# Tuning an antibody against a DUF3572 protein

The target is a small DUF3572 family protein from a Rhodospirillaceae bacterium. Its binding site is a largely hydrophobic helical surface beside an acidic loop.

Target sequence: MKLARDRAEVLALQALAFIASDEDLLPRFLALTGMDVDGLRTAAGETGTLIAVMDFIMFDDTLVGRFAEFASLEPDVAGQIRFALAGPEVDPV

Starting antibody Fv: VH: QVQLVQSGAEVKKPGSSVKVSCKASGGLFGLEPISWVRQAPGQGLEWMGGIISSLDSTNYAQKFQGRVTITADESTSTAYMELSSLRSEDTAVYYCARLVIKGRQLTFDVWGKGTTVTVSS VL: QSVLTQPPSVSAAPGQKVTISCSGSSSNIGRLSVSWYQQLPGTAPKLLIYDNDKRPSGIPDRFSGSKSGTSATLGITGLQTGDEADYYCGTTSNSPNPKAVFGGGTKLTVL

The two are predicted to dock like this:
């Protein structure tokens, strides 16, 4: 089932809120992306940031499961979100 | 880390409204859940509702549905709780608190110092 | 009545052990983790136990928690006069639209 781009953005923002409210995940995400808190706050709505959020979650099957539980989604929805955020750009560049 | 600074004490008459503020410093305001919890004199903690403003997500305890409005201003990092149609039973200390996931559970980890609201004629 | 039921008060002498119970239902404690909060006189609550049995940094190990079925228990050993406080259990739904509930609270007196 295909997610609409705007729905995927809403769900990815929920994924960002999940990370931002977790005491262990937020520092790991900031370290991985090279952002600080102010940078993340400024960039929170940007598609590139939301893609990075979904990539972070999808790297770890445990995080996929925790996010799915947090958002009341099926576990396979995380991949659908990531795919929809890429939109017309299906190549990695 | 995150600090929550609440507005000062209020004295109100029955039938009026009160709006309490909660200014956050530090953290990612708007993405972190903020709740309001009240405590009447000699009574326990009572969750009133909460907000995740970047998600446009608000939730209210059934007891307060229709009387409470929780809002936020992301530009000032300030959450607000407005309680209308005040009665003497609404006399309480009103806390704002931030929720954080510790392990697998959202918990109330940072609390404001509370705002005393007294409703009397 | 609170959805989560706690005894209104407990007491014990310094150095002793006390337990505080929290009884709920399958819709709360049965499916959600339990947290405990300490409220010293005249202060805001403070997180004491999260995720049923885990302590935040700075909480001594004489505070412990457990959960079985639809009930949770806070244990305090080596009681000190500074432990005299109100104690609340709570559950919070883990969602983008969180909902929380607290127990009625238990006043601990250290005699």
């Amino acid at each position: 089932m295909k997610l609409a781009r705007d729905r995927a953005e809403v769900l990815a923002l929920q994924a960002l809120a999940f990370i931002a409210s977790d005491e262990d995940l937020l520092p790991r995400f900031l370290a991985l992306t090279g952002m600080d808190v102010d940078g993340l706050r400024t960039a929170a709505g940007e598609t590139g940031t939301l893609i990075a959020v979904m990539d972070f979650i999808m790297f770890d099957d445990t995080l996929v499961g925790r996010f799915a539980e947090f958002a009341s989604l099926e576990p396979d929805v995380a991949g659908q979100i990531r795919f929809a955020l890429a939109g017309p750009e299906v190549d990695p560049v | 880390q995150v600090q929550l600074v609440q507005s000062g004490a209020e004295v109100k008459k029955p039938g009026s409204s009160v709006k309490v503020s909660c200014k956050a410093s530090g953290g990612l305001f708007g993405l972190e859940p903020i709740s309001w919890v009240r405590q009447a004199p000699g009574q326990g903690l009572e969750w009133m509702g909460g907000i995740i403003s970047s998600l446009d997500s608000t939730n209210y305890a059934q007891k307060f549905q229709g009387r409470v409005t929780i809002t936020a201003d992301e530009s000032t990092s300030t959450a607000y709780m407005e309680l209308s149609s005040l009665r003497s039973e609404d006399t309480a200390v009103y806390y704002c608190a931030r929720l954080v996931i510790k392990g697998r559970q959202l918990t109330f980890d940072v609390w404001g110092k509370g705002t005393t609201v007294t409703v009397s004629s | 009545q609170s959805v989560l039921t706690q005894p209104p008060s407990v007491s014990a002498a310094p150095g002793q052990k006390v337990t505080i119970s929290c009884s709920g239902s399958s819709s709360n404690i049965g499916r959600l983790s339990v947290s405990w909060y300490q409220q010293l006189p005249g202060t805001a609550p403070k997180l004491l136990i999260y995720d049923n049995d885990k302590r935040p940094s700075g909480i001594p190990d004489r505070f412990s928690g457990s959960k079985s079925g639809t009930s949770a228990t806070l244990g305090i050993t080596g009681l000190q006069t500074g432990d005299e406080a109100d104690y609340y259990c709570g559950t919070t739904s883990n969602s983008p639209n969180p909902k929380a509930v607290f127990g009625g609270g238990t006043k601990l007196t250290v005699l």

Each chain is numbered sequentially, and antibody residues are marked heavy or light. Every structure and outcome here is computed rather than measured.

At the start, heavy L28, L31 and L55 rest on the target's helices, while CDR-H3 runs along target S21 to E23. Each design mutates the best design so far.

## Design 1

Q: What would you expect from heavy G27->N, heavy L28->I and light N94->D?

A: Expect much weaker binding, with no reliable placement of the antibody. Heavy L28 in CDR-H1 had nestled among target A20, L26, V37, L40 and R41. Isoleucine branches closer to the backbone and may fit poorly there, though either other mutation could be responsible.

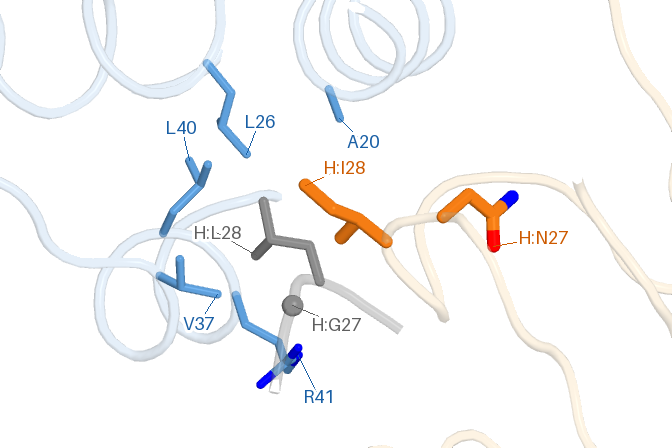
Heavy L28->I and G27->N beside target A20, L26, V37, L40 and R41, with old side chains gray, new ones orange and target residues blue. The close-ups each come from a single predicted structure, whose polar contacts are dashed; the text counts only contacts that most of the models share.

## Design 2

Q: Should heavy V100->M, I101->R and L106->R leave binding intact, or change it?

A: The prediction is a change for the better, so all three CDR-H3 mutations stay. Heavy M100 spans target S21, D22 and E23, where valine reached only E23. Heavy R101 keeps the backbone hydrogen bonds to target S21 and E23 and trades some packing for a salt bridge with D22, despite sitting near the positive R66. Heavy R106 newly meets target F70. Better coverage and charge pairing plausibly outweigh contacts lost at heavy G103 and light P96.

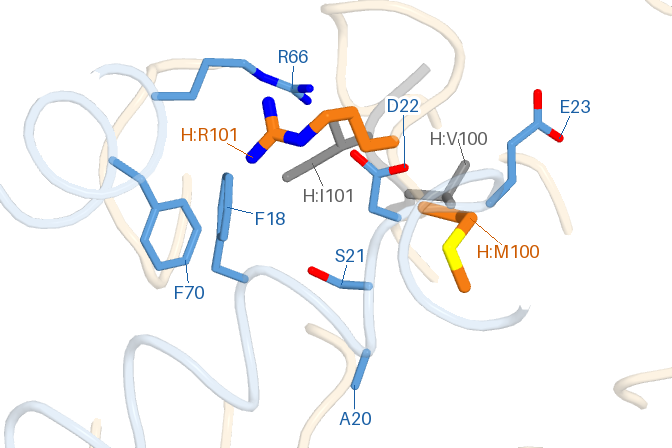
Heavy I101->R and V100->M with target S21, D22, E23, R66 and F70.

## Design 3

Q: Is binding enhanced by heavy M100->S, heavy R101->H and light N94->I?

A: No, predicted binding is diminished, and the antibody sits differently. Heavy S100 loses hold of the target, heavy H101 moves to target V64 and P75, and light I94 meets target F59 and D61. A short serine and a mostly neutral histidine may be unable to anchor the acidic loop.

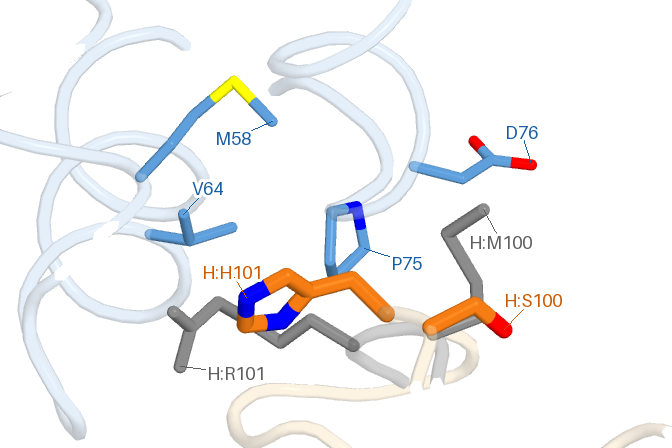
Heavy R101->H and M100->S near target M58, V64, P75 and D76, with the old binder laid onto the new pose.

## Design 4

Q: Do heavy L99->A, M100->L and R104->S bring a gain in affinity?

A: No, they sharply reduce predicted affinity. Heavy L100 still meets target S21 and E23 but misses D22, and heavy A99 loses a faint contact with target S21. Heavy position 104 has no lasting contact either way, while heavy R106 gains a hydrogen bond to target S21. These modest changes hardly explain the drop; CDR-H3 may lose internal support.

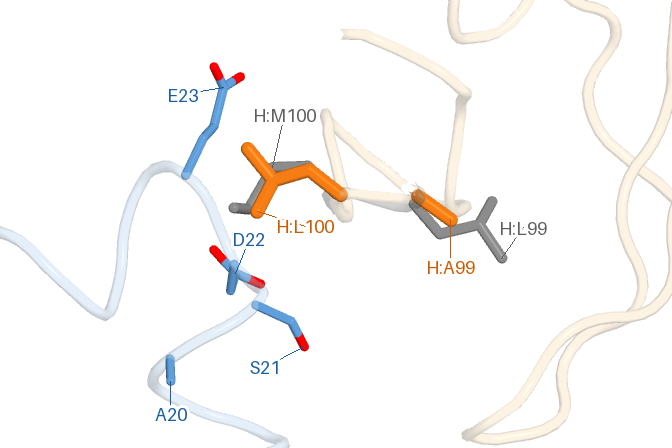
Heavy M100->L and L99->A beside target A20, S21, D22 and E23.

## Design 5

Q: What would you expect if light P56->A and S93->T were applied?

A: Expect stronger binding, probably, and both mutations carry forward. Neither position, in CDR-L2 and CDR-L3 respectively, holds the target before or after. Heavy R101 picks up packing against target F18, suggesting an indirect effect, but the contacts leave the cause unclear.

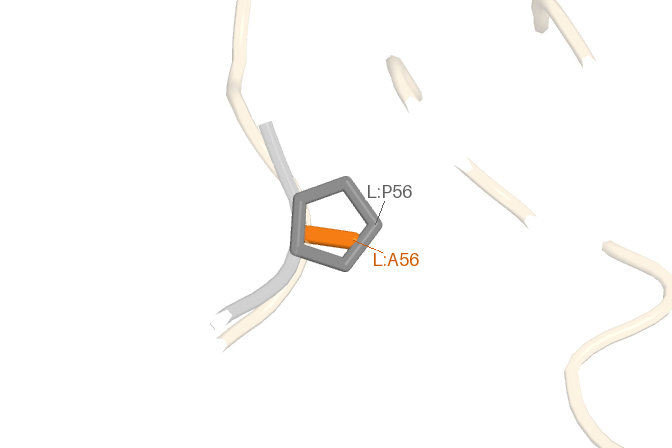
Light P56->A, with no target residue close enough to draw.

## Design 6

Q: Should I expect light N94->A to preserve binding, or change it?

A: Expect a change for the worse. This CDR-L3 asparagine grazes target E69 and F70, whereas alanine brushes only F70. Heavy R101 also stops packing against target F18. The polar amide may help position its loop, although such faint contacts are thin evidence.

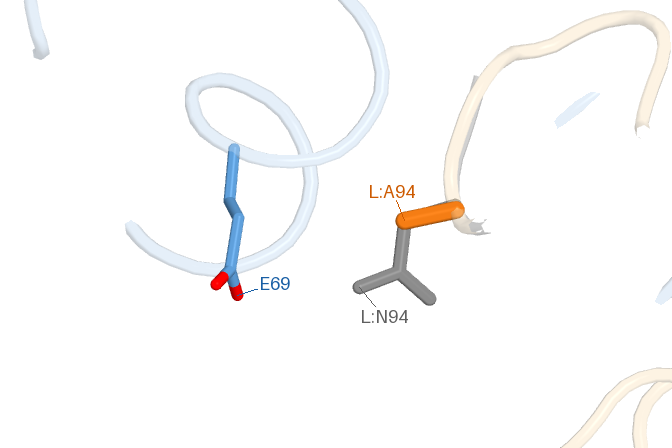
Light N94->A beside target E69.

## Design 7

Q: Does the variant with heavy L31->K, heavy P33->A and light N94->W enhance binding?

A: No, modelled binding is greatly diminished, and no convincing complex emerges. Heavy L31 had covered target L16, A17 and A20, while the other two positions only skimmed the surface. Burying a charged lysine on that nonpolar patch is a likely cost, though it is not tested alone.

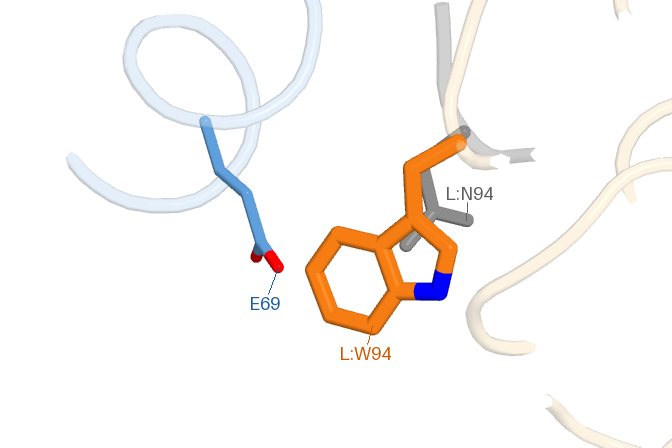
Light N94->W near target E69, with the variant laid onto the earlier pose.

## Design 8

Q: Are heavy R101->K and light Y50->M a gain-of-affinity pair?

A: No, they reduce computed affinity. Lysine retains the salt bridge to target D22 and backbone bonds to S21 and E23, but loses arginine's packing and hydrogen bond at target F18. Light M50, in the framework, newly brushes target E23. Positive charge alone may not replace arginine, or the missing tyrosine may matter.

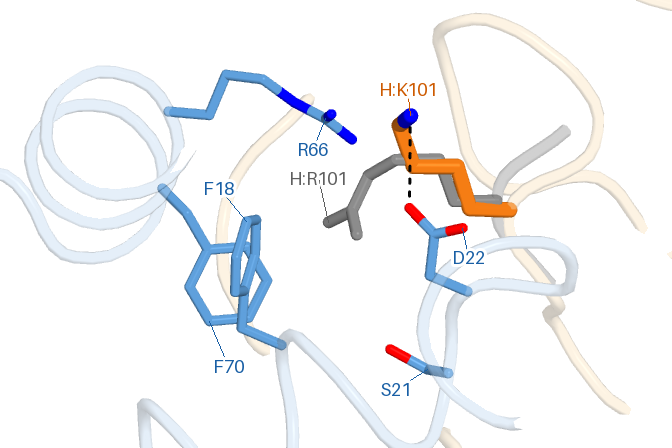
Heavy R101->K among target F18, S21, D22, R66 and F70.

## Design 9

Q: What would you expect with heavy L28->D and light P96->V?

A: Expect far weaker binding, with no dependable pose. Aspartate puts a charge where leucine had filled the hydrophobic patch around target L26, V37 and L40, and shedding its water there is probably costly. Replacing light P96, which had leaned on target F70, may also contribute.

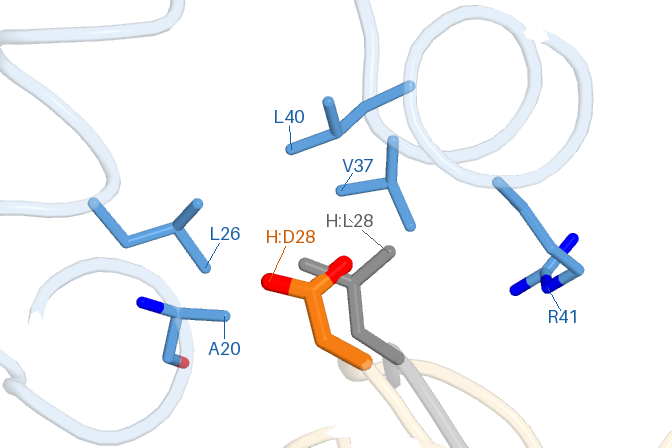
Heavy L28->D laid onto the earlier pose, near target A20, L26, V37, L40 and R41.

## Design 10

Q: Will heavy G27->D, heavy M100->Y and light P96->D leave binding intact, or change it?

A: They change it greatly for the worse in the prediction, leaving the antibody's position uncertain. The original residues had contacted target R41, the S21 to E23 stretch and F70, respectively. Tyrosine may crowd the acidic loop, and extra negative charge may suit this target poorly, but the effects cannot be separated.

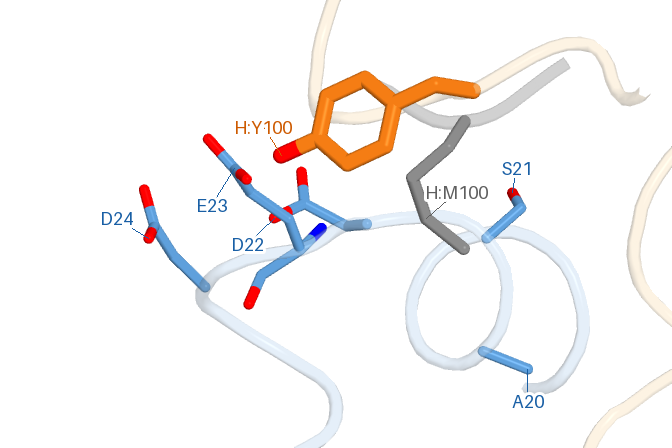
Heavy M100->Y laid onto the earlier pose, beside target A20 through D24.

## Design 11

Q: Is binding enhanced by heavy E32->Q?

A: Yes, predicted binding is enhanced, and the mutation is kept. Glutamate in CDR-H1 only grazed target A20 and S21, while glutamine hydrogen-bonds to the A20 backbone. Its amide can donate to a carbonyl, which glutamate's carboxylate cannot, and removing negative charge near the acidic loop may also help. The gain comes even though heavy R101 loses its packing against target F18.

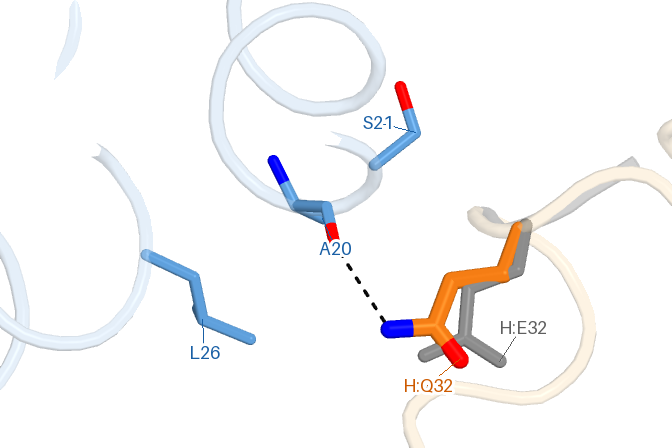
Heavy E32->Q with target A20, S21 and L26.

## Design 12

Q: Do heavy G27->R, L31->Y and S54->T raise affinity?

A: No, predicted affinity falls steeply. Heavy R27 exchanges glycine's backbone bond to target R41 for a salt bridge with D38, while approaching R41's like charge. Heavy Y31 reaches target A44 but leaves A20. In CDR-H2, heavy T54 loses a faint contact with target L13, and heavy L55 comes off target A17. The bulky tyrosine may be wedging the surfaces apart.

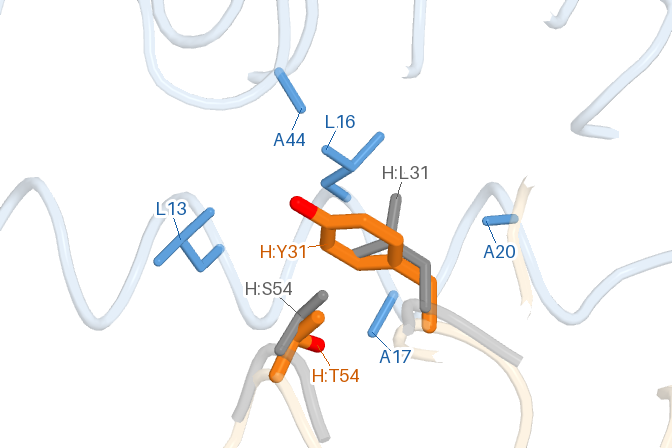
Heavy L31->Y and S54->T near target L13, L16, A17, A20 and A44.

## Design 13

Q: What would you expect from heavy Q32->G?

A: Expect much weaker binding. Glycine loses the hydrogen bond to target A20 and merely skims S21. Heavy G27 also loses its bond to target R41, and heavy L31 its contact with target A17, suggesting that a flexible glycine loosens CDR-H1 more widely.

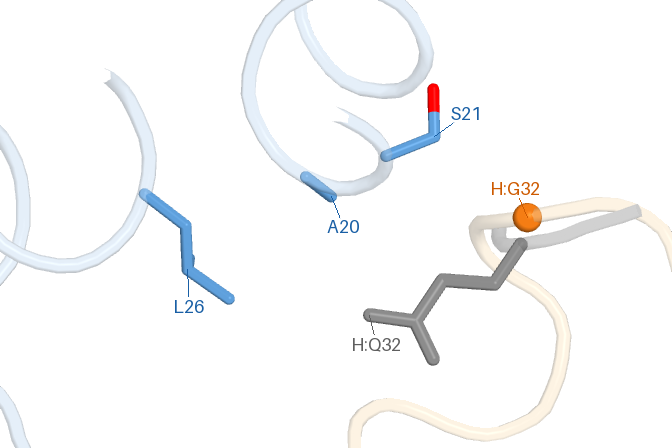
Heavy Q32->G beside target A20, S21 and L26.

## Design 14

Q: Should heavy L31->T and light S95->R preserve binding, or change it?

A: Expect a large change for the worse, with no trustworthy placement. Threonine is shorter and more polar than leucine, so it probably covers target L16, A17 and A20 poorly. Light S95 had only brushed target F70, but a large arginine there could also interfere.

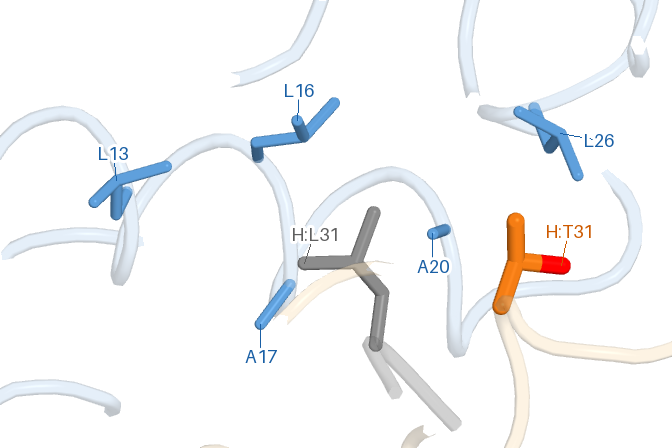
Heavy L31->T with target L13, L16, A17, A20 and L26.

## Design 15

Q: Is binding enhanced by heavy G27->R alone?

A: No, modelled binding is diminished. Arginine keeps the backbone bond to target R41, packs against V37 and forms a salt bridge with D38. Heavy E74 and R101 gain contacts too, so the contacts do not explain the loss. Glycine may allow a loop shape that arginine strains. The steeper fall in design 12 apparently involves its other mutations.

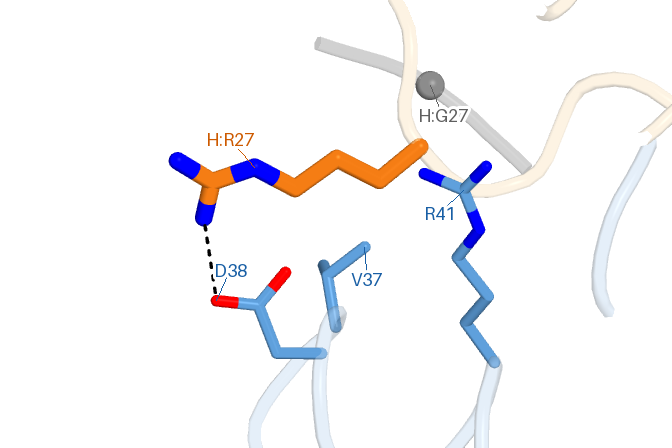
Heavy G27->R beside target V37, D38 and R41.

## What this target wants

Design 11 is the best overall, with a confidently modelled interface and far better predicted binding than the start. It carries heavy E32->Q, V100->M, I101->R and L106->R, plus light P56->A and S93->T.

Final sequence: VH: QVQLVQSGAEVKKPGSSVKVSCKASGGLFGLQPISWVRQAPGQGLEWMGGIISSLDSTNYAQKFQGRVTITADESTSTAYMELSSLRSEDTAVYYCARLMRKGRQRTFDVWGKGTTVTVSS VL: QSVLTQPPSVSAAPGQKVTISCSGSSSNIGRLSVSWYQQLPGTAPKLLIYDNDKRASGIPDRFSGSKSGTSATLGITGLQTGDEADYYCGTTTNSPNPKAVFGGGTKLTVL

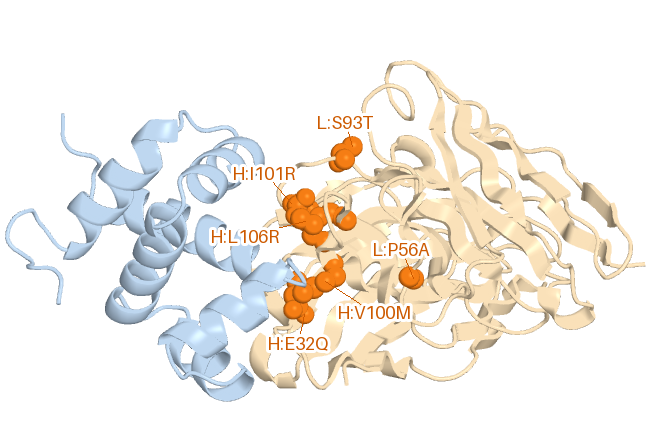
The final complex, with the target pale blue, the binder pale orange and side chains that differ from the start as orange spheres.

On the helices, the predictions favor keeping leucines at heavy 28, 31 and 55, with glycine at heavy 27 and a hydrogen-bonding glutamine at heavy 32. Along the acidic loop, they favor flexible heavy M100, backbone pairing through heavy R101, and salt bridges from heavy R101 and K102 to target D22 and E23. Heavy R106 and light P96 cover target F70, with light N94 best retained nearby.

They disfavor glycine at heavy 32 and arginine at heavy 27. Every design replacing heavy L28, L31, M100 or R101 also fares worse, though always alongside other mutations. In particular, the predictions argue against putting charged, polar or differently shaped side chains where the two CDR-H1 leucines meet the helices.